Scientist: How does a nanobody grip a surface where acidic and hydroxyl side chains sit among methionine, leucine and aromatic rings? That is the problem at this site on a DUF732 domain-containing protein from Mycobacteriaceae.

The target is: MSWVARFTAPLAAGCVPAVALVGAWITPATAHADDSSFMKYLNSHGYTARYADDEPISEPSVRALGHMICENLRVGRSVAVQAPNYPAWPQFILIAEAAQHELCPGV

The starting nanobody is: QVQLQESGGGLVQAGGSLRLSCAASGSIFSIDGWGWYRQAPGKQRELVAAIDEDRRPNYANSVKGRFTISRDNAANTVYLQMNSLKPEDTAVYYCNVYVTENSDSASTYWGQGTQVTVSS

Predicted complex (target, then binder):
């Protein structure tokens, strides 16, 4: 069965009472802590995307690190305990801040 | 959906070596990174080693110089070479993988675990 994009077209909101108000009342709480908001946080807080040897960090690599930081936070390993494992990441503390803010805010 | 299969665990004497493997199969757009974790009885799960898409390894201090993580992208497989094994390395070892599945969908998957037992 093919995926049907019934949700791709926002209804034209020219007629206020009809459809848009019904959809707007149930705002999903599921659009939190995603990888794009994590990257936006990093890019707005001085992230340089460089390893300690000045080689570029790929976006998949920093995204994976953010999620791994969250996994360790969930089992009680603080950012300070984690940081010595990542000597190649000079901005590890910033990345951990972004992850706590955008990927796992409840930890 | 992605499945992970660990192998290479077992019983080994202190000072010995083991090589763990973890192969990923299923619907994979790209693999962003791999990790090896371990959990000993009565302890919390801990990161042992990780390797990212840039092939940069990271290690827990307790295993630096003894363990080596590597990846084979053609085989969608991660390895953990464990040398100079000690009884405190006894644990269930889990691989995990962070994957991008489709477009903007991303997920973390965990293996079932493989037992490593190091006898003195």
């Amino acid at each position: 069965m093919s995926w049907v994009a019934r949700f791709t077209a926002p209804l034209a909101a020219g007629c206020v009472p009809a459809v848009a108000l019904v959809g707007a009342w149930i705002t999903p709480a599921t659009a939190h802590a995603d990888d794009s908001s994590f990257m936006k946080y990093l890019n707005s807080h001085g992230y340089t995307a460089r390893y300690a040897d000045d080689e570029p960090i790929s976006e998949p690599s920093v995204r994976a690190l953010g999620h791994m930081i969250c996994e360790n936070l969930r089992v009680g390993r603080s950012v300070a305990v984690q940081a010595p494992n990542y000597p190649a990441w000079p901005q590890f503390i910033l990345i951990a801040e972004a992850a706590q803010h955008e990927l796992c805010p409840g930890v | 959906q992605v499945q992970l299969q660990e192998s290479g665990g077992g019983l080994v004497q202190a000072g010995g070596s083991l090589r763990l493997s973890c192969a990923a199969s299923g619907s994979i757009f790209s693999i962003d990174g791999w990790g090896w974790y371990r959990q000993a009885p009565g302890k919390q799960r801990e990161l042992v080693a990780a390797i990212d898409e840039d092939r940069r390894p990271n290690y827990a201090n307790s295993v630096k110089g003894r363990f080596t993580i590597s990846r084979d992208n053609a085989a969608n497989t991660v390895y953990l070479q464990m040398n100079s094994l000690k009884p405190e390395d006894t644990a269930v070892y889990y691989c995990n993988v962070y994957v991008t599945e489709n477009s903007d969908s991303a997920s973390t998957y965990w293996g079932q675990g493989t037992q490593v037992t190091v006898s003195s």

Colleague: Every structure and outcome here is a model's prediction, with nothing measured in a lab. Numbering runs sequentially along each chain, without an antibody scheme. Each round is compared with the template, the best design so far.

Scientist: The first edit is Ala106Thr, in the binder's CDR3, where alanine only grazes target Asp35. How does it fare?

Colleague: It ranks higher and becomes the template. Threonine hydrogen-bonds to target Asp35 and Arg63 and rests against His67, while neighbouring CDR3 residues gain bonds to Arg63 and Ser36. A small hydroxyl side chain probably helps seat the loop on this polar patch.

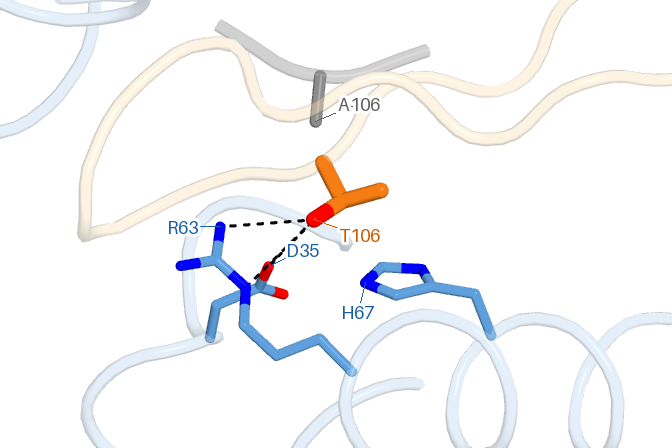
Ala106Thr beside target Asp35, Arg63 and His67, with the old side chain gray, the new one orange and target residues blue. Here and below, any dashes link polar atoms that lie close in one sampled model; only those that persist from model to model count as bonds in the text.

Scientist: Next come Glu53Met and Asp54Leu in CDR2. Both original residues hydrogen-bond to target Ser58 and Ser61; the glutamate also touches Pro60, and the aspartate bonds to Tyr51.

Colleague: The pair ranks far lower, and no reliable binding mode emerges. Greasy side chains may leave the target's hydroxyls without partners, though neither edit can be blamed alone.

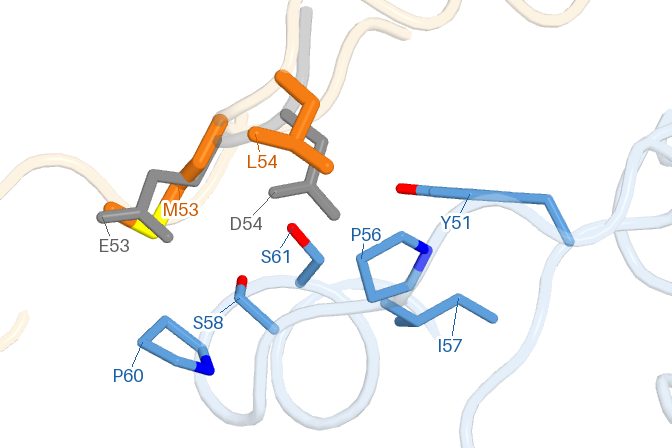
Glu53Met and Asp54Leu near target Tyr51, Ser58, Pro60 and Ser61.

Scientist: What about Asp104Arg with Thr106Ala? The binder's Asp104 bonds to target Ser36 and the backbone of Asp35, and Thr106 has the contacts you just described.

Colleague: That ranks far lower. The binder shifts, Arg104 finds no lasting partner, and CDR3 loses backbone bonds to target Arg63. Undoing the threonine probably costs something, and arginine may be unwelcome so near Arg63.

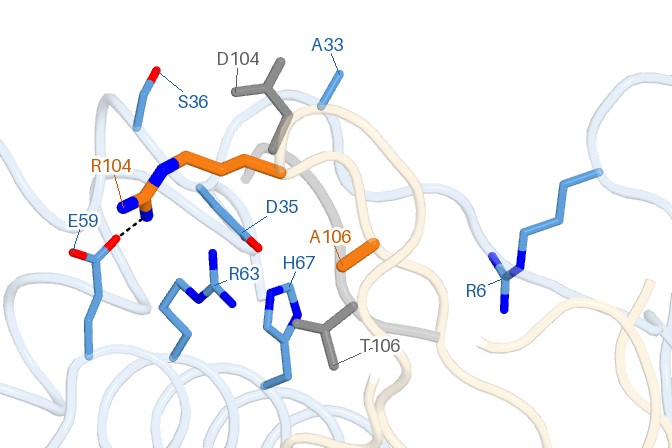
Asp104Arg and Thr106Ala near target Asp35, Ser36 and Arg63.

Scientist: And Ala50Ile, where a CDR2 alanine lies against target Met68?

Colleague: It ranks far below the template. Isoleucine still touches Met68 and reaches target Tyr86, while the binder's Asn102 loses its bond to Arg63. The contacts hardly explain so large a drop; perhaps the branched side chain crowds a snug spot.

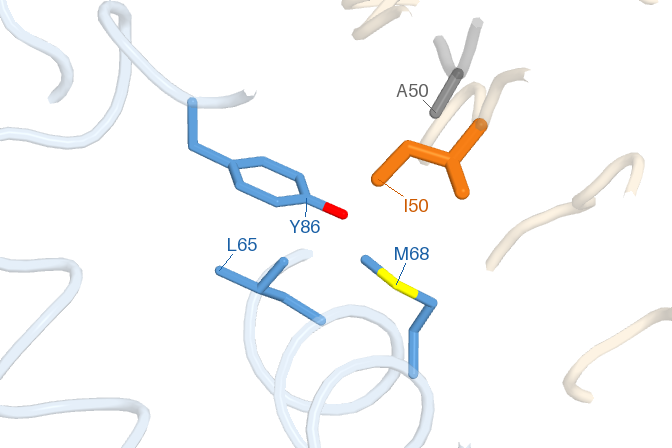
Ala50Ile beside target Leu65, Met68 and Tyr86.

Scientist: Then Asp32Phe and Asp54Phe. Asp32, in CDR1, leans on target Pro60, and Asp54 bonds to Tyr51, Ser58 and Ser61.

Colleague: Together they rank far lower, with no dependable placement on the target. A bulky hydrophobe at binder position 54 is again a suspect, but again it has company.

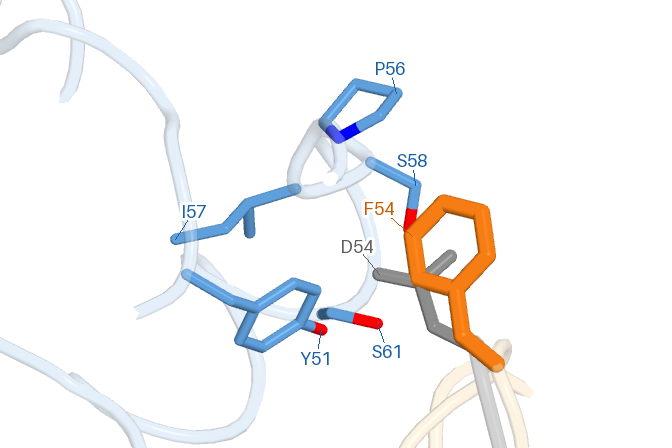
Asp54Phe, overlaid on the earlier pose, near target Tyr51, Ser58 and Ser61.

Scientist: Now Arg56Val and Tyr98Phe. CDR2's Arg56 lies on target Tyr51 and forms a salt bridge with Asp53; CDR3's Tyr98 covers Ala64, His67 and Met68.

Colleague: This design also ranks far lower, and its position is uncertain. Valine lacks the reach and polarity to engage target Asp53, which may matter, but the missing tyrosine hydroxyl could contribute too.

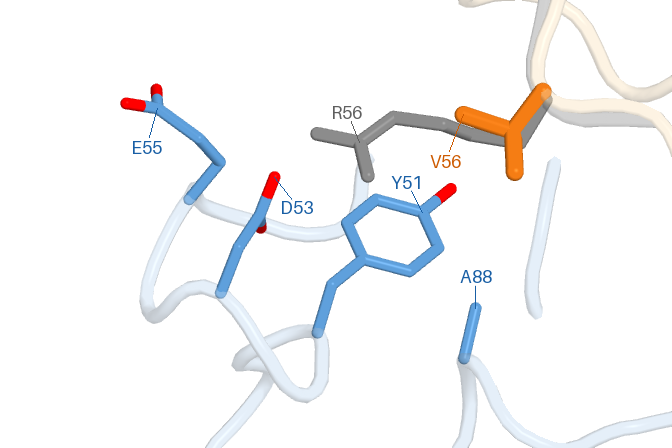
Arg56Val, overlaid on the earlier pose, near target Tyr51, Asp53, Glu55 and Ala88.

Scientist: What does Asp54Ser do alone, given the aspartate's bonds to target Tyr51, Ser58 and Ser61?

Colleague: It ranks about level, so the template stays. Serine only brushes Tyr51 and Ser61. The aspartate's network therefore seems dispensable, at least when a small polar residue replaces it.

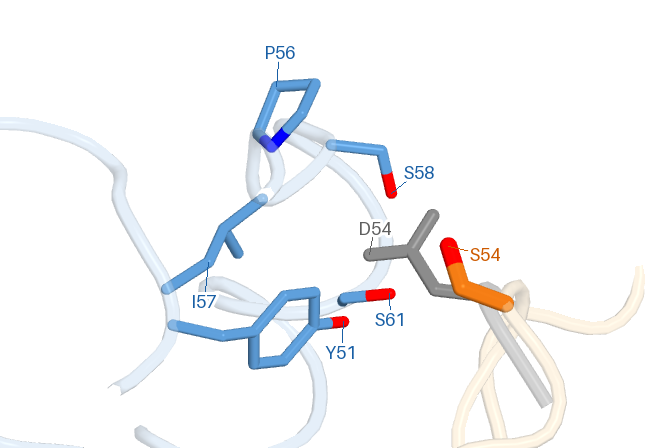
Asp54Ser near target Tyr51, Ser58 and Ser61.

Scientist: Next is Asp52Phe. This CDR2 aspartate hydrogen-bonds to target Tyr51 and touches Ser61.

Colleague: It ranks higher and is carried forward. The ring settles against target Ser61, Ala64, Leu65, Met68 and Trp89. Covering that largely nonpolar patch probably outweighs the lost bonds, including those from binder Asp54 to target Ser58.

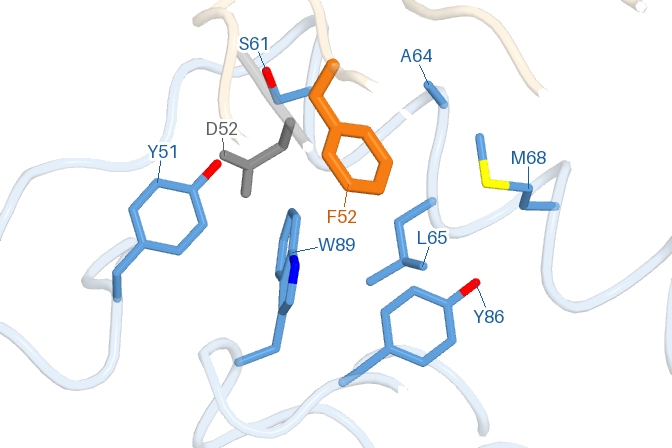
Asp52Phe among target Ser61, Ala64, Leu65, Met68 and Trp89.

Scientist: And Asp54Gly, with the aspartate now bonding to target Tyr51 and Ser61?

Colleague: That ranks lower. Glycine keeps no stable contact, and binder Asn58 and Asn61 lose their bonds to target Asn85. Since serine was tolerated with little contact, albeit on an earlier template, added loop flexibility may be the cause.

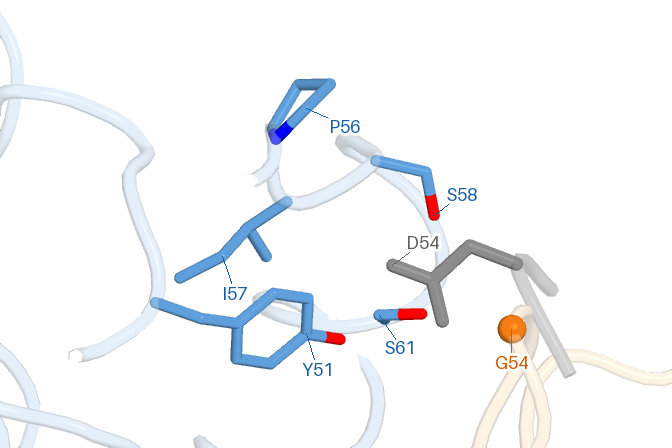
Asp54Gly near target Tyr51, Ser58 and Ser61.

Scientist: How about Ser103Pro, where a CDR3 serine just skims target Arg63?

Colleague: The ranking holds, and the edit is not kept. Proline lightly touches target Asp35, Ser36 and Arg63. Elsewhere, a bond to Asn72 appears and those to Asn85 disappear, perhaps cancelling out.

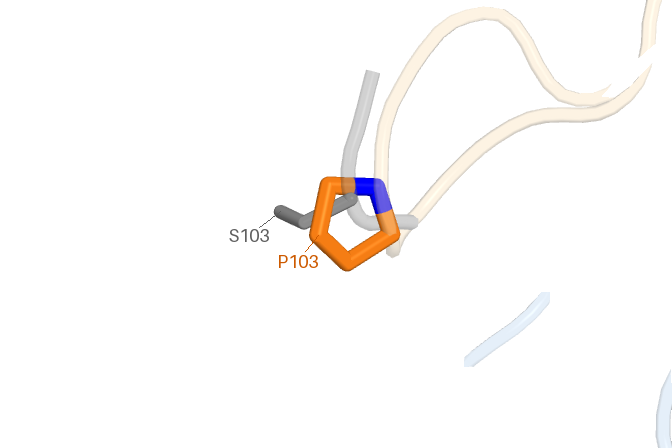
Ser103Pro, with no target residue near enough to draw.

Scientist: Now Asp32Asn with Arg56Tyr. The aspartate touches target Pro60, and the arginine contacts Tyr51 and pairs with Asp53.

Colleague: This pair ranks higher and gives the new template. Asn32 stays on Pro60, while Tyr56 lies against target Tyr51, Asp53 and Ala88 and hydrogen-bonds to Asp53. Nearby, binder Glu53 replaces Asp54 in bonding to Tyr51. Tyrosine plausibly suits this spot by combining a broad ring with a donor, although the credit cannot be separated from Asp32Asn.

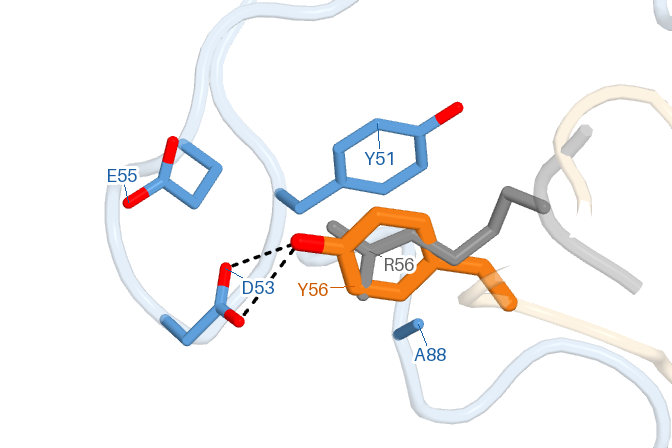
Arg56Tyr beside target Tyr51, Asp53, Glu55 and Ala88.

Scientist: Then Gly33Ala and Thr108Glu. The CDR1 glycine grazes target Ala64, and the CDR3 threonine has no persistent contact.

Colleague: They rank about even with the template, which stands. The binder moves, Ala33 brushes target Met68, and Glu108 bonds to His32 and the backbone of Thr30. Its charge also approaches target Glu71, possibly offsetting those gains.

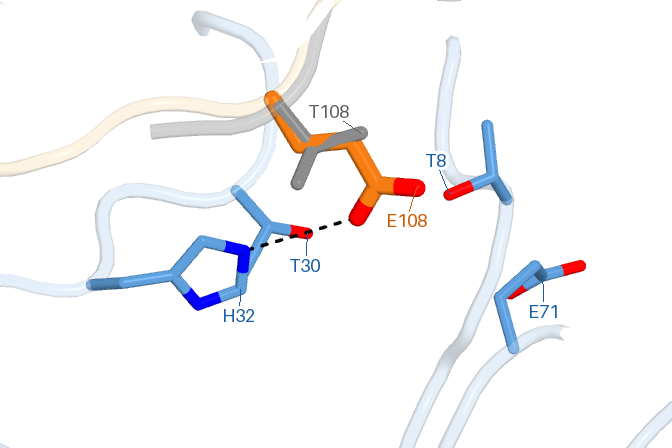
Thr108Glu near target Thr30, His32 and Glu71, with the old binder overlaid on the new pose.

Scientist: What about Thr108Glu by itself, replacing that same unengaged threonine?

Colleague: The rank is again essentially unchanged, so it is dropped. The binder shifts, and the glutamate bonds to target Thr30 through its backbone while sitting near Glu71. This suggests that Gly33Ala made little difference either.

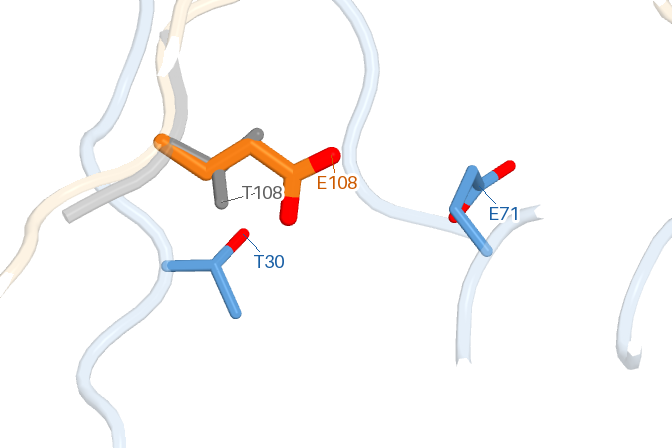
Thr108Glu near target Thr30 and Glu71, with the old binder overlaid on the new pose.

Scientist: Next are Phe52Ala and Asp104Ala. The ring covers the patch around target Leu65 and Trp89, and the aspartate bonds to Ser36 and the backbone of Asp35.

Colleague: The result ranks far lower, despite new salt bridges elsewhere. Ala52 touches only target Ser61, and Ala104 keeps the backbone bond but loses Ser36. Uncovering the nonpolar patch is a likely cause, though both edits may contribute.

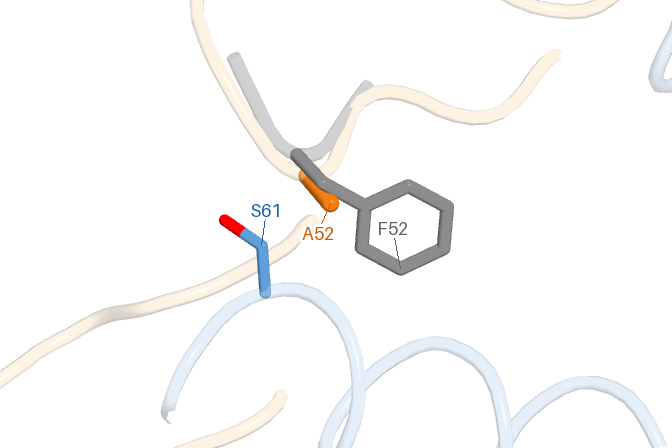
Phe52Ala near target Ser61, with the old binder overlaid on the new pose.

Scientist: And Thr100Ser with Thr108Glu? In CDR3, Thr100 lightly touches target Pro60 and Arg63, and Thr108 has no regular partner.

Colleague: They rank alongside the template and do not replace it. The binder shifts, serine keeps the same faint contacts, and glutamate again nears target Glu71. The methyl group of Thr100 appears to matter little.

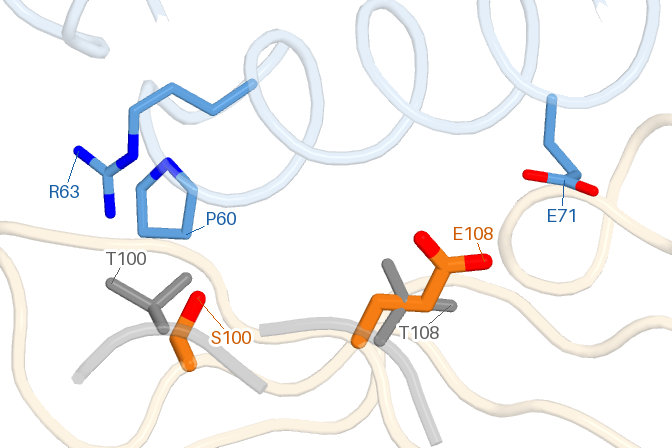
Thr100Ser and Thr108Glu near target Pro60, Arg63 and Glu71.

Scientist: What does Ser103Pro do on this template, where serine brushes target Asp35, Ser36 and Arg63?

Colleague: Its rank stays about the same, and it is left out. Proline's backbone bonds to Arg63, but the binder shifts and loses some packing on target Met68, so the changes may balance.

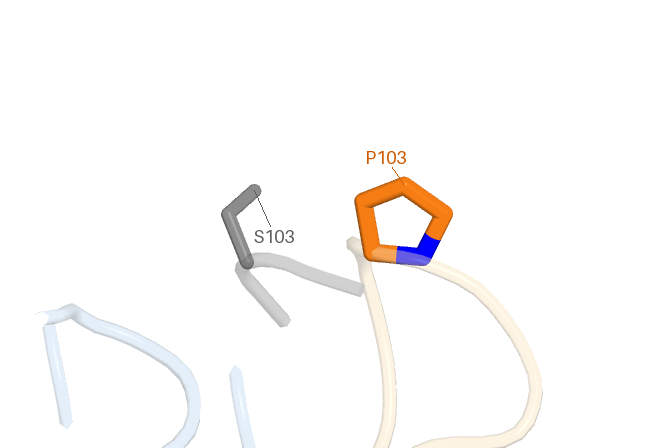
Ser103Pro, with the old binder overlaid on the new pose and no target residue near enough to draw.

Scientist: Which design is best overall?

Colleague: The one carrying Ala106Thr, Asp52Phe, Asp32Asn and Arg56Tyr. It ranks far higher than the start, and its interface is predicted with confidence.

Its sequence is: QVQLQESGGGLVQAGGSLRLSCAASGSIFSINGWGWYRQAPGKQRELVAAIFEDRYPNYANSVKGRFTISRDNAANTVYLQMNSLKPEDTAVYYCNVYVTENSDSTSTYWGQGTQVTVSS

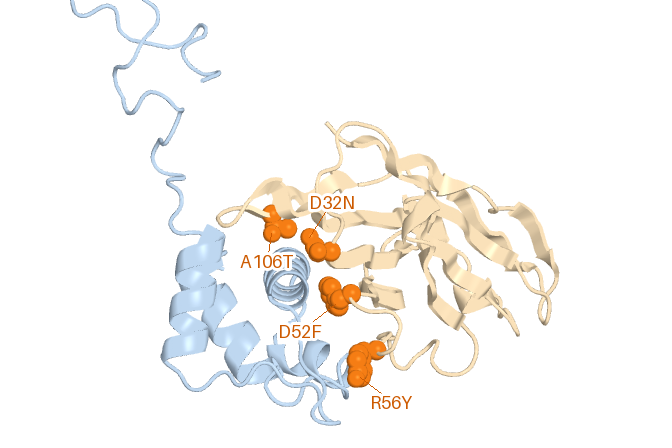
The final complex, with the target pale blue, the binder pale orange and side chains that differ from the start as orange spheres.

Scientist: So what does this target want from a binder?

Colleague: The predictions favor an aromatic ring at binder position 52, covering target Leu65, Met68 and Trp89, with a small alanine at 50. They favor threonine at 106, bonding to target Asp35, and tyrosine at 56, paired with Asn32, reaching target Tyr51 and Asp53. Binder Glu53, Tyr98 and Asp104 also carry the modelled interface, though none was changed alone. Position 54 seems to suit a small polar residue, while 100, 103 and 108 tolerate the edits tried.

The predictions argue against isoleucine at 50 and glycine at 54. Less certainly, because the edits came in pairs, they discourage large hydrophobes at 53 and 54, valine at 56, and replacing Asp104 with arginine or alanine.